The target was a colicin immunity domain-containing protein from Pseudomonas aeruginosa.

Target sequence: MSKAMVDLAKQLVESKIGGSEFASKFFSQWRAERASGQLRGDDKNLGSCLSELFSLADSCVDGERVNQSDLTEVELRAEVKSTLARFKYI

Starting nanobody, numbered sequentially along the chain: QVQLQESGGGLVQAGGSLRLSCAASGRAFNRLIMGWFRQAPGKEREFVAAVTKLRAGTYYADSVKGRFTISRDNAKNTVFLQMNSLKPEDTAVYYCAGSSNPFLIEEPEEYDYWGKGTQVTVSS

The two are predicted to dock like this:
């Protein structure tokens, strides 16, 4: 697994990209790394971080929330920032 | 915690269809990756299909692609498996399961929540 998806998450936190663009690019990168076998790896810190970022990106909505677990862009940015800080990427 | 209950199993002739349902309780359901596994007599539990909450999509074992469709209704905390063109080889107990690990979607050991299973029997 590479740090490309962590780098995308940093761009979201820095407001360089929005929530929908973040999620789209995150899952595009995830699919590419899964298809190439690159998601295999020994870095537990990165793996745990990417697992949480996956869940956050998968929960982002463009409009009004339909479900309690849905994240608006503002909530997504806050949760992604918290996650990156806990895993020491920021 | 999450509790899972499957329904919709039964006996069907080859070429037929069945729709399985999995009712989930608990708040964690909405962010879980939900999956279906099956176990035939004398075999290990095998991956059938999985679906994420919203954007990452669906995953299928090669043996069921084009015949089975997984879906979920997050408002009703329910997961479905539409099984078409059923074969005798699809005969098994089908289990609904939930995981938070997106790396190992096909691995039953990485699923923390399991239903009790529902029997599907496909006769020739």
């Amino acid at each position: 697994m590479s740090k490309a998806m962590v780098d995308l998450a940093k761009q979201l936190v820095e407001s360089k990209i929005g929530g929908s663009e973040f999620a789209s690019k995150f899952f595009s990168q995830w699919r590419a790394e899964r298809a190439s076998g690159q998601l295999r790896g020994d870095d537990k810190n990165l793996g745990s971080c990417l697992s949480e970022l996956f869940s956050l990106a998968d929960s982002c909505v463009d409009g009004e929330r339909v479900n309690q677990s849905d994240l608006t862009e503002v909530e997504l940015r806050a949760e992604v920032k918290s996650t990156l800080a806990r895993f020491k990427y920021i | 915690q999450v509790q899972l209950q499957e329904s919709g199993g039964g006996l069907v002739q080859a070429g037929g269809s069945l729709r399985l349902s999995c009712a989930a309780s608990g708040r964690a359901f909405n962010r879980l990756i939900m999956g279906w596994f099956r176990q035939a007599p004398g075999k290990e539990r095998e991956f059938v299909a999985a679906v994420t909450k919203l954007r990452a999509g669906t995953y299928y074992a090669d043996s069921v692609k084009g015949r089975f469709t997984i879906s979920r209704d997050n408002a009703k905390n329910t997961v479905f498996l539409q099984m078409n063109s059923l074969k005798p080889e699809d005969t098994a107990v089908y289990y609904c399961a939930g995981s938070s690990n997106p790396f190992l979607i096909e691995e039953p050991e990485e699923y923390d929540y399991w239903g009790k299973g529902t029997q599907v029997t496909v006769s020739s």

All structures and binding changes described here were predicted by computation rather than observed.

Trial 1 made N30S+E106D in the binder. Asn30 in CDR1 had hydrogen-bonded to target Asn67 and rested against Ser69, while Glu106 in CDR3 formed a salt bridge with target Arg34. The pair had a roughly neutral influence on predicted binding, and the starting design remained the current lead. Ser30 still touched target Asn67 without the hydrogen bond, and Asp106 kept the salt bridge, so shorter polar side chains seemed adequate.

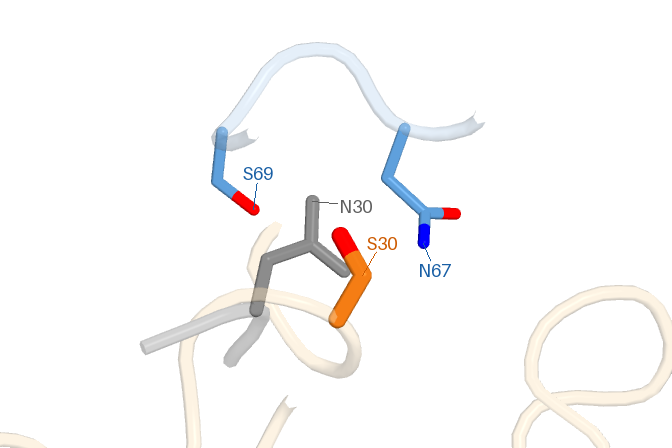
N30S beside target Asn67 and Ser69, with the old side chain gray, the new one orange and target residues blue. In every panel, a dashed line is a polar contact in that particular model; some don't hold up in repeat predictions, and the text doesn't count them.

Trial 2 tested K53L+A56L in CDR2. Lys53 had bonded to target Ser69 and Asp70, Ala56 lay against target Phe27 and Phe54, and both backbones bonded to target Asp58. Predicted affinity fell sharply. No reliable pose emerged, but leucine could not have made lysine's polar bonds and may have been too large for position 56.

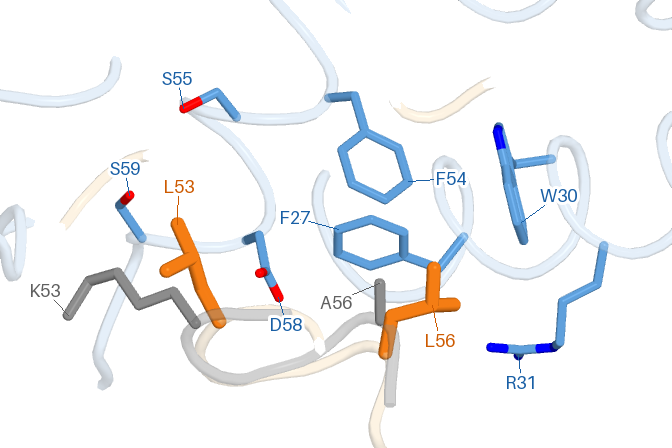
K53L+A56L near target Phe27, Phe54, Asp58 and Ser59.

Trial 3 combined R31H+K53H+F103L. Binder Arg31 had bonded to the target's Ser69 backbone, Lys53 reached target Asp70, and Phe103 in CDR3 sat among target Met1, Trp30, Leu39 and Leu50. By the model's reckoning, this was a much weaker binder than the current lead. His31 only grazed target Ser69, His53 lost the salt bridge, and Leu103 covered less of the hydrophobic patch. Any of these losses could have contributed.

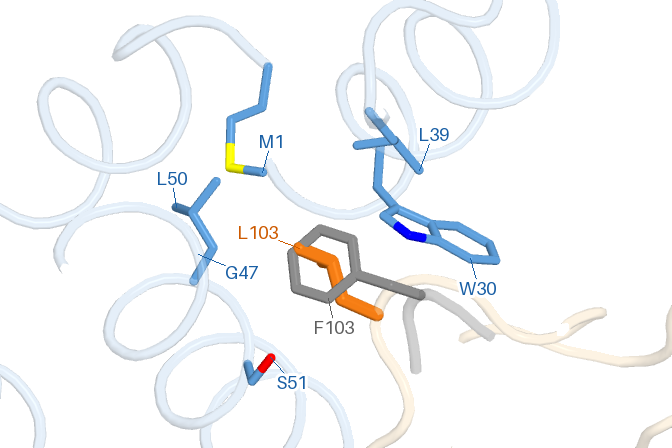
F103L among target Met1, Trp30, Leu39 and Leu50.

Trial 4 made N30S+I105L. Asn30 had contacted target Asn67 and Ser69, whereas Ile105 in CDR3 had no lasting contact. The modelled grip was tighter than before, and this became the current lead. Ser30's backbone bonded to target Ser69, and Leu105 settled against target Trp30 and Phe54. Covering those aromatic rings plausibly helped, although neither substitution was tested alone.

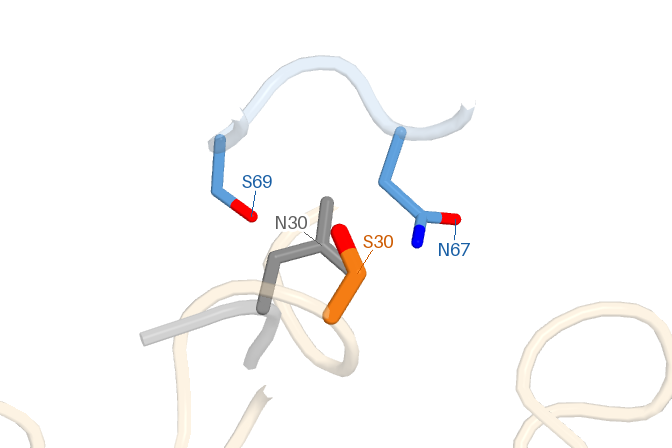
N30S next to target Asn67 and Ser69.

Trial 5 tested S30D+L105F, replacing the serine beside target Asn67 and Ser69 and the leucine on target Trp30 and Phe54. The pair strongly disfavored binding in the prediction. Asp30 hardly met the target, and Phe105 kept only target Trp30. The added negative charge may have suited this acidic target loop poorly, or the larger ring may have fitted badly.

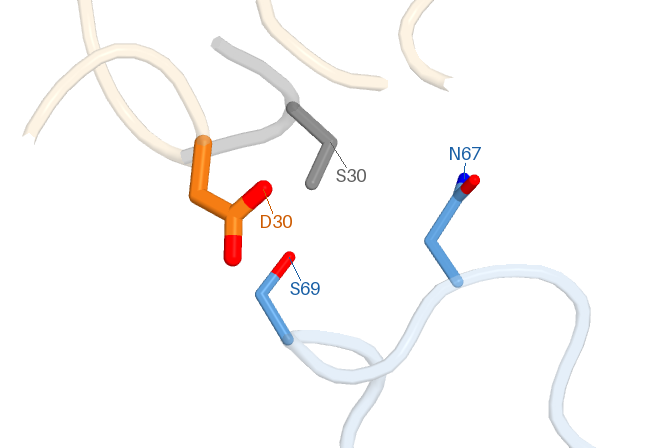
S30D with target Asn67 and Ser69.

Trial 6 made S30N+N101Y+L105W. Ser30 and Leu105 had the same contacts as before, and Asn101 in CDR3 touched target Ser51. Computed affinity decreased greatly, and the complex could not be placed with confidence. Since Asn30 had been tolerated in the starting design, crowding by the two new aromatic residues was the likelier cause.

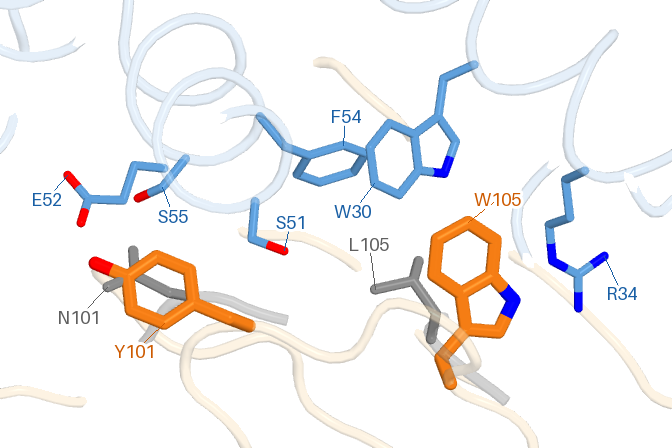
N101Y+L105W near target Trp30, Ser51 and Phe54.

Trial 7 combined R31S+R55T+E106W. Binder Arg31 had rested on target Ser69, and Glu106 paired with target Arg34. Arg55 in CDR2 stretched across target Ala23 and Phe27, bonding to Ser20, Asp58 and Cys60. The model rated the variant a weaker binder than the current lead. Ser31 made little contact, and Thr55 kept the bonds to target Asp58 and Cys60 but missed Ser20 and Ala23. Trp106 lay on target Trp30, Arg34 and Leu39, which apparently did not make up for the lost salt bridge and shorter side chains.

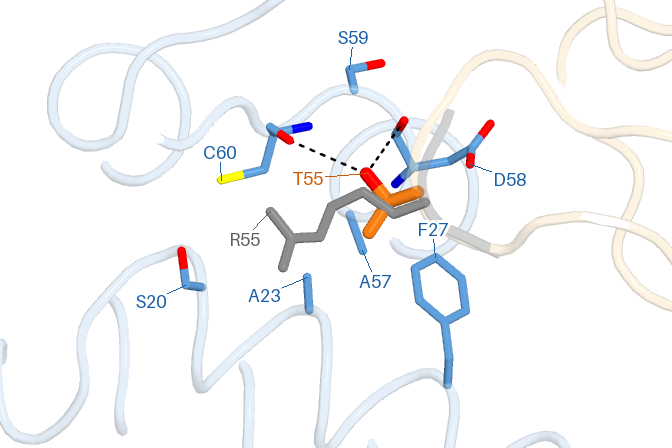
R55T near target Ser20, Ala23, Phe27, Asp58 and Cys60.

Trial 8 tested A56V+Y59H in CDR2. Ala56 had fitted against target Phe27 and Phe54, while Tyr59 touched target Trp30 and bonded to target Arg31. The predicted grip was far looser, with no dependable pose. This second setback with a larger residue at 56 suggested limited room, though the loss of Tyr59 could also have mattered.

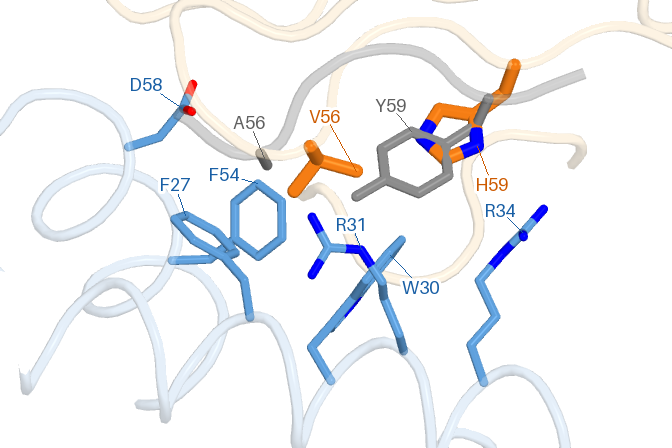
A56V+Y59H near target Phe27, Trp30, Arg31 and Phe54.

Trial 9 made K53Y+S100R. In the current lead, Lys53 bonded to target Ser55 and Ser59, and the backbone of Ser100 in CDR3 also bonded to target Ser55. The substitutions were predicted to favor binding and were carried forward. Tyr53 lay along target Ser59 and Ser69 and hydrogen-bonded to both the side chain and backbone of Asp70. Arg100 only brushed target Ser51, while binder Arg31 gained contacts with target Ser69 and Leu71. A ring with a polar tip seemed well suited to this loop, although its contribution was not isolated.

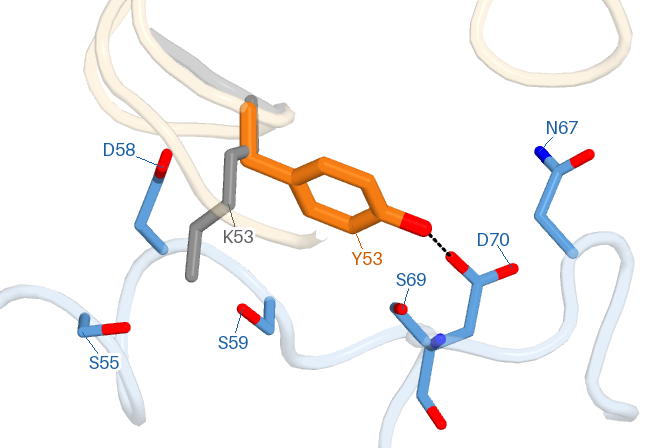
K53Y beside target Ser55, Ser59, Ser69 and Asp70.

Trial 10 combined L54I+A56L+F103Y. Leu54 in CDR2 had bonded through its backbone to target Asp58, Ala56 touched target Phe27 and Phe54, and Phe103 occupied the patch around target Trp30. Predicted affinity dropped steeply. Ile54 kept its bond, and Tyr103 bonded to the target's Gly47 backbone but lost Met1. Leu56 lost both aromatic contacts and its backbone bonds, again suggesting too much bulk there.

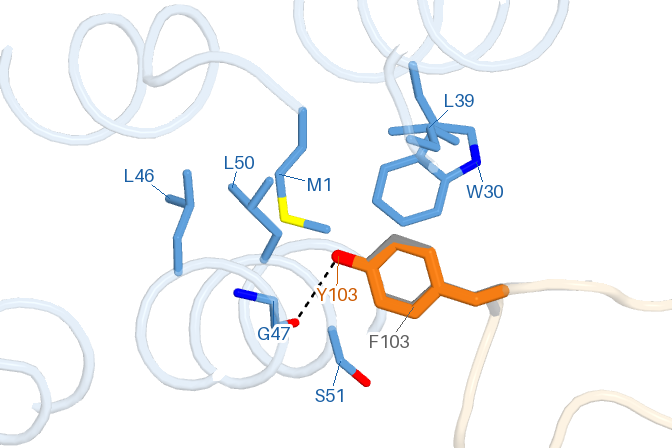
F103Y among target Met1, Trp30, Leu39 and Gly47.

Trial 11 tested R31H+R55I+F103Q. Binder Arg31 had contacted target Ser59, Ser69 and Leu71, Arg55 now formed a salt bridge with target Asp62, and Phe103 touched target Trp30 and Leu39. The variant was computed to bind far more weakly than the current lead. His31 bonded to target Ser55 and Ser59, but Ile55 lost target Cys60 and Asp62. Gln103 bonded to target Gly47 and Ser51 while losing Leu39. The new hydrogen bonds probably could not replace the hydrophobic and charged contacts given up.

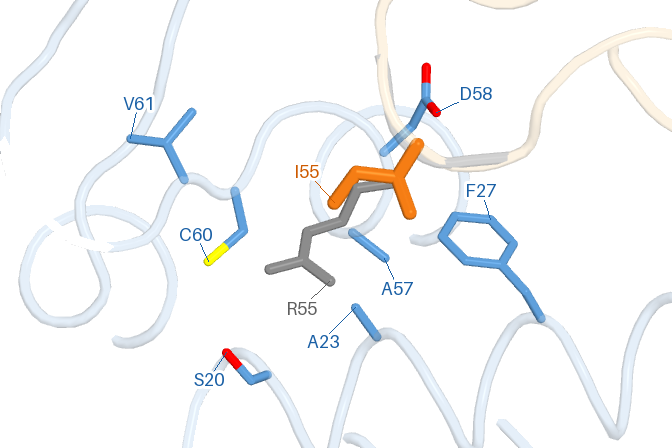
R55I near target Phe27, Asp58 and Cys60.

Trial 12 made R31Y+R55Q+L105I. The binder's two arginines had held the target around Ser69 and Asp62, while Leu105 no longer had a stable contact. The modelled grip loosened greatly. The pose shifted, Tyr31 found no steady partner, Gln55 lacked the salt bridge, and Ile105 only skimmed target Arg34. Tyr53 also lost its bond to the target's Asp70 backbone, suggesting that the disturbance spread beyond the substituted sites.

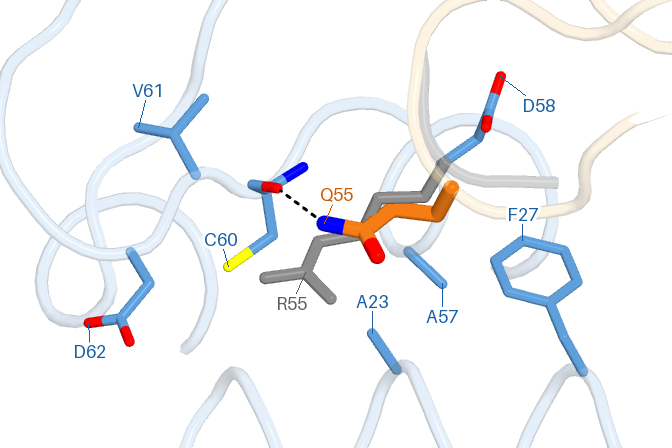
R55Q near target Phe27, Asp58, Cys60 and Asp62.

Trial 13 tested Y53N+L104I. Tyr53 had reached target Ser59, Ser69 and Asp70, and Leu104 in CDR3 had no persistent contact. The pair was predicted to disfavor binding heavily. Ile104 met target Leu39 and Arg40, but Asn53 kept only its backbone bond to target Asp58, and neighboring Arg55 lost one of its own. Asparagine was probably too short to span the site.

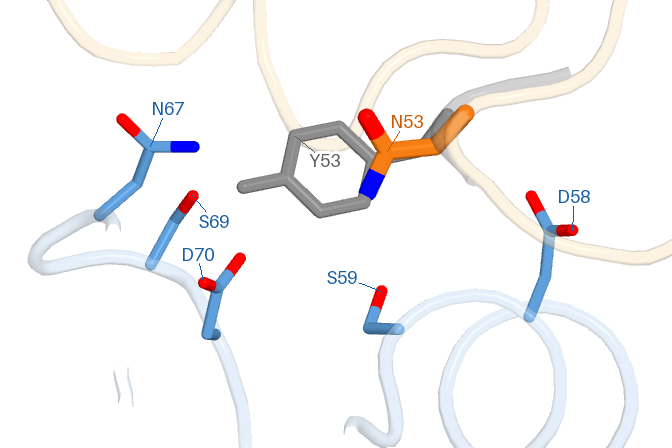
Y53N near target Asp58, Ser59, Ser69 and Asp70.

Trial 14 made R31K+E106K. Binder Arg31 had bonded to target Ser59 and Ser69, and Glu106 paired with target Arg34. Computed affinity declined sharply, and no trustworthy pose was found. Lys106 would have put a positive charge beside target Arg34, and Lys31 may have been unable to reproduce arginine's spread of hydrogen bonds.

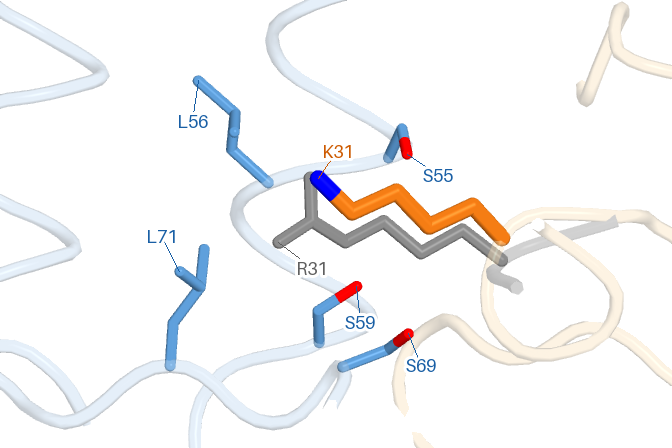
R31K laid onto the earlier design's pose, near target Ser59, Ser69 and Leu71.

Trial 15 combined Y53N+F103L, replacing the ring that reached target Asp70 and the ring among target Met1, Trp30 and Leu39. By the model's estimate, this was a far weaker binder than the current lead. Asn53 again kept only its backbone bond, and Leu103 traded target Met1 and Leu39 for Leu50 and Phe54. The resemblance to trial 13 pointed toward Y53N, though F103L had also appeared in a poor variant.

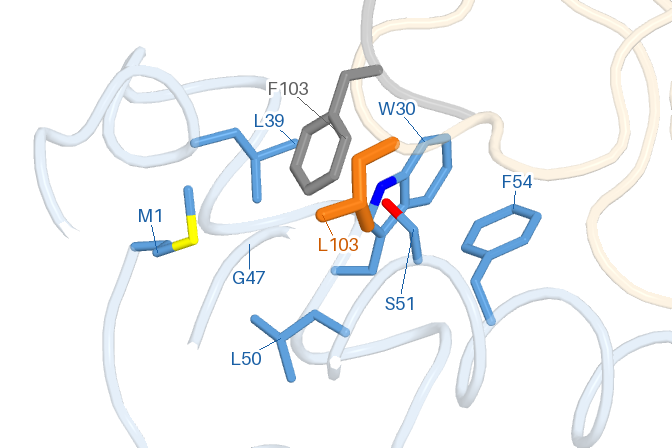
F103L among target Trp30, Leu39, Leu50 and Phe54.

Trial 16 tested Y53K+R55N. Tyr53 had bonded to target Asp70, and Arg55 to target Asp58, Cys60 and Asp62. The predicted grip was about as tight as before, so the current lead stayed. In a shifted pose, Lys53 bonded to target Ser55 and Ser59, and Asn55 to the backbones of target Ala57, Asp58 and Cys60. These bonds may have compensated for those lost, suggesting that the Asp62 salt bridge was not essential.

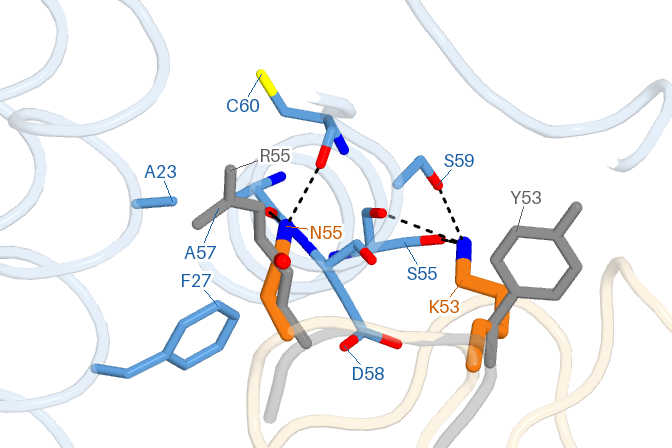
Y53K+R55N near target Ser55, Ala57, Asp58, Ser59 and Cys60.

Trial 17 made L54N+A56G+L105I. Leu54 had contributed only a backbone bond to target Asp58, Ala56 touched target Phe27 and Phe54, and Leu105 had no steady contact. The combination favored binding in the model and became the current lead. Asn54 added a bond to the target's Cys60 backbone, Gly56 gave up the aromatic contacts but kept its backbone bonds to target Arg31 and Asp58, and Ile105 touched target Trp30. An extra hydrogen bond and a less crowded CDR2 could explain the gain, but the three effects were not separated.

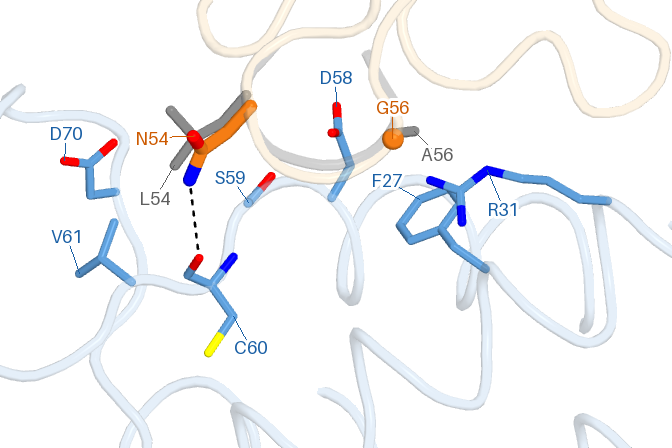
L54N+A56G near target Phe27, Arg31, Asp58 and Cys60.

This design was the best overall and was predicted to bind far better than the start, with a confidently modelled interface. It carried N30S+K53Y+L54N+A56G+S100R, position 105 having returned to isoleucine.

Final sequence: QVQLQESGGGLVQAGGSLRLSCAASGRAFSRLIMGWFRQAPGKEREFVAAVTYNRGGTYYADSVKGRFTISRDNAKNTVFLQMNSLKPEDTAVYYCAGSRNPFLIEEPEEYDYWGKGTQVTVSS

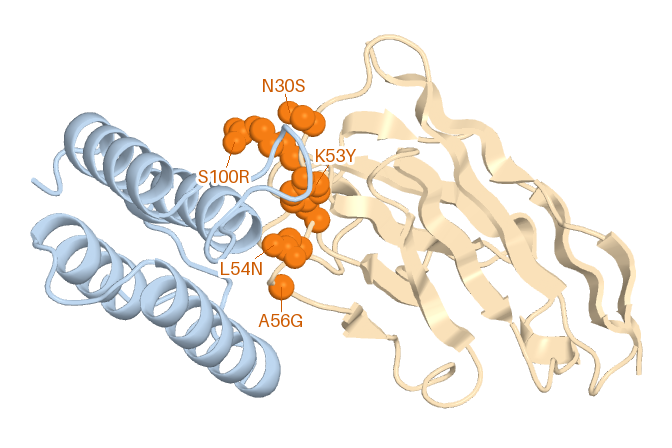
The final complex, with the target pale blue, the binder pale orange and side chains that differ from the start as orange spheres.

The predictions favored a binder whose CDR2 surrounded target Asp58 with hydrogen bonds, from Thr52 and the backbone of residues 53 to 56. That arrangement went with a long, polar-tipped residue at 53 (tyrosine or lysine), asparagine at 54 in the best design, arginine or possibly asparagine at 55, and glycine or alanine at 56. In CDR1, serine or asparagine at 30 and arginine at 31 suited the target's polar surface around Ser59 and Ser69.

In CDR3, the predictions favored Phe103 in the hydrophobic patch around target Trp30, Leu39 and Leu50, with isoleucine or leucine at 105 and an acidic residue at 106 facing target Arg34. The final model also paired binder Arg100 with target Glu52, and binder Glu107 and Glu109 with target Arg40. The changes to avoid, all judged from combined substitutions, were larger residues at 56, aromatic rings at 105, leucine, histidine or asparagine at 53, a positive charge at 106, and replacement of the binder's Arg31 or Phe103.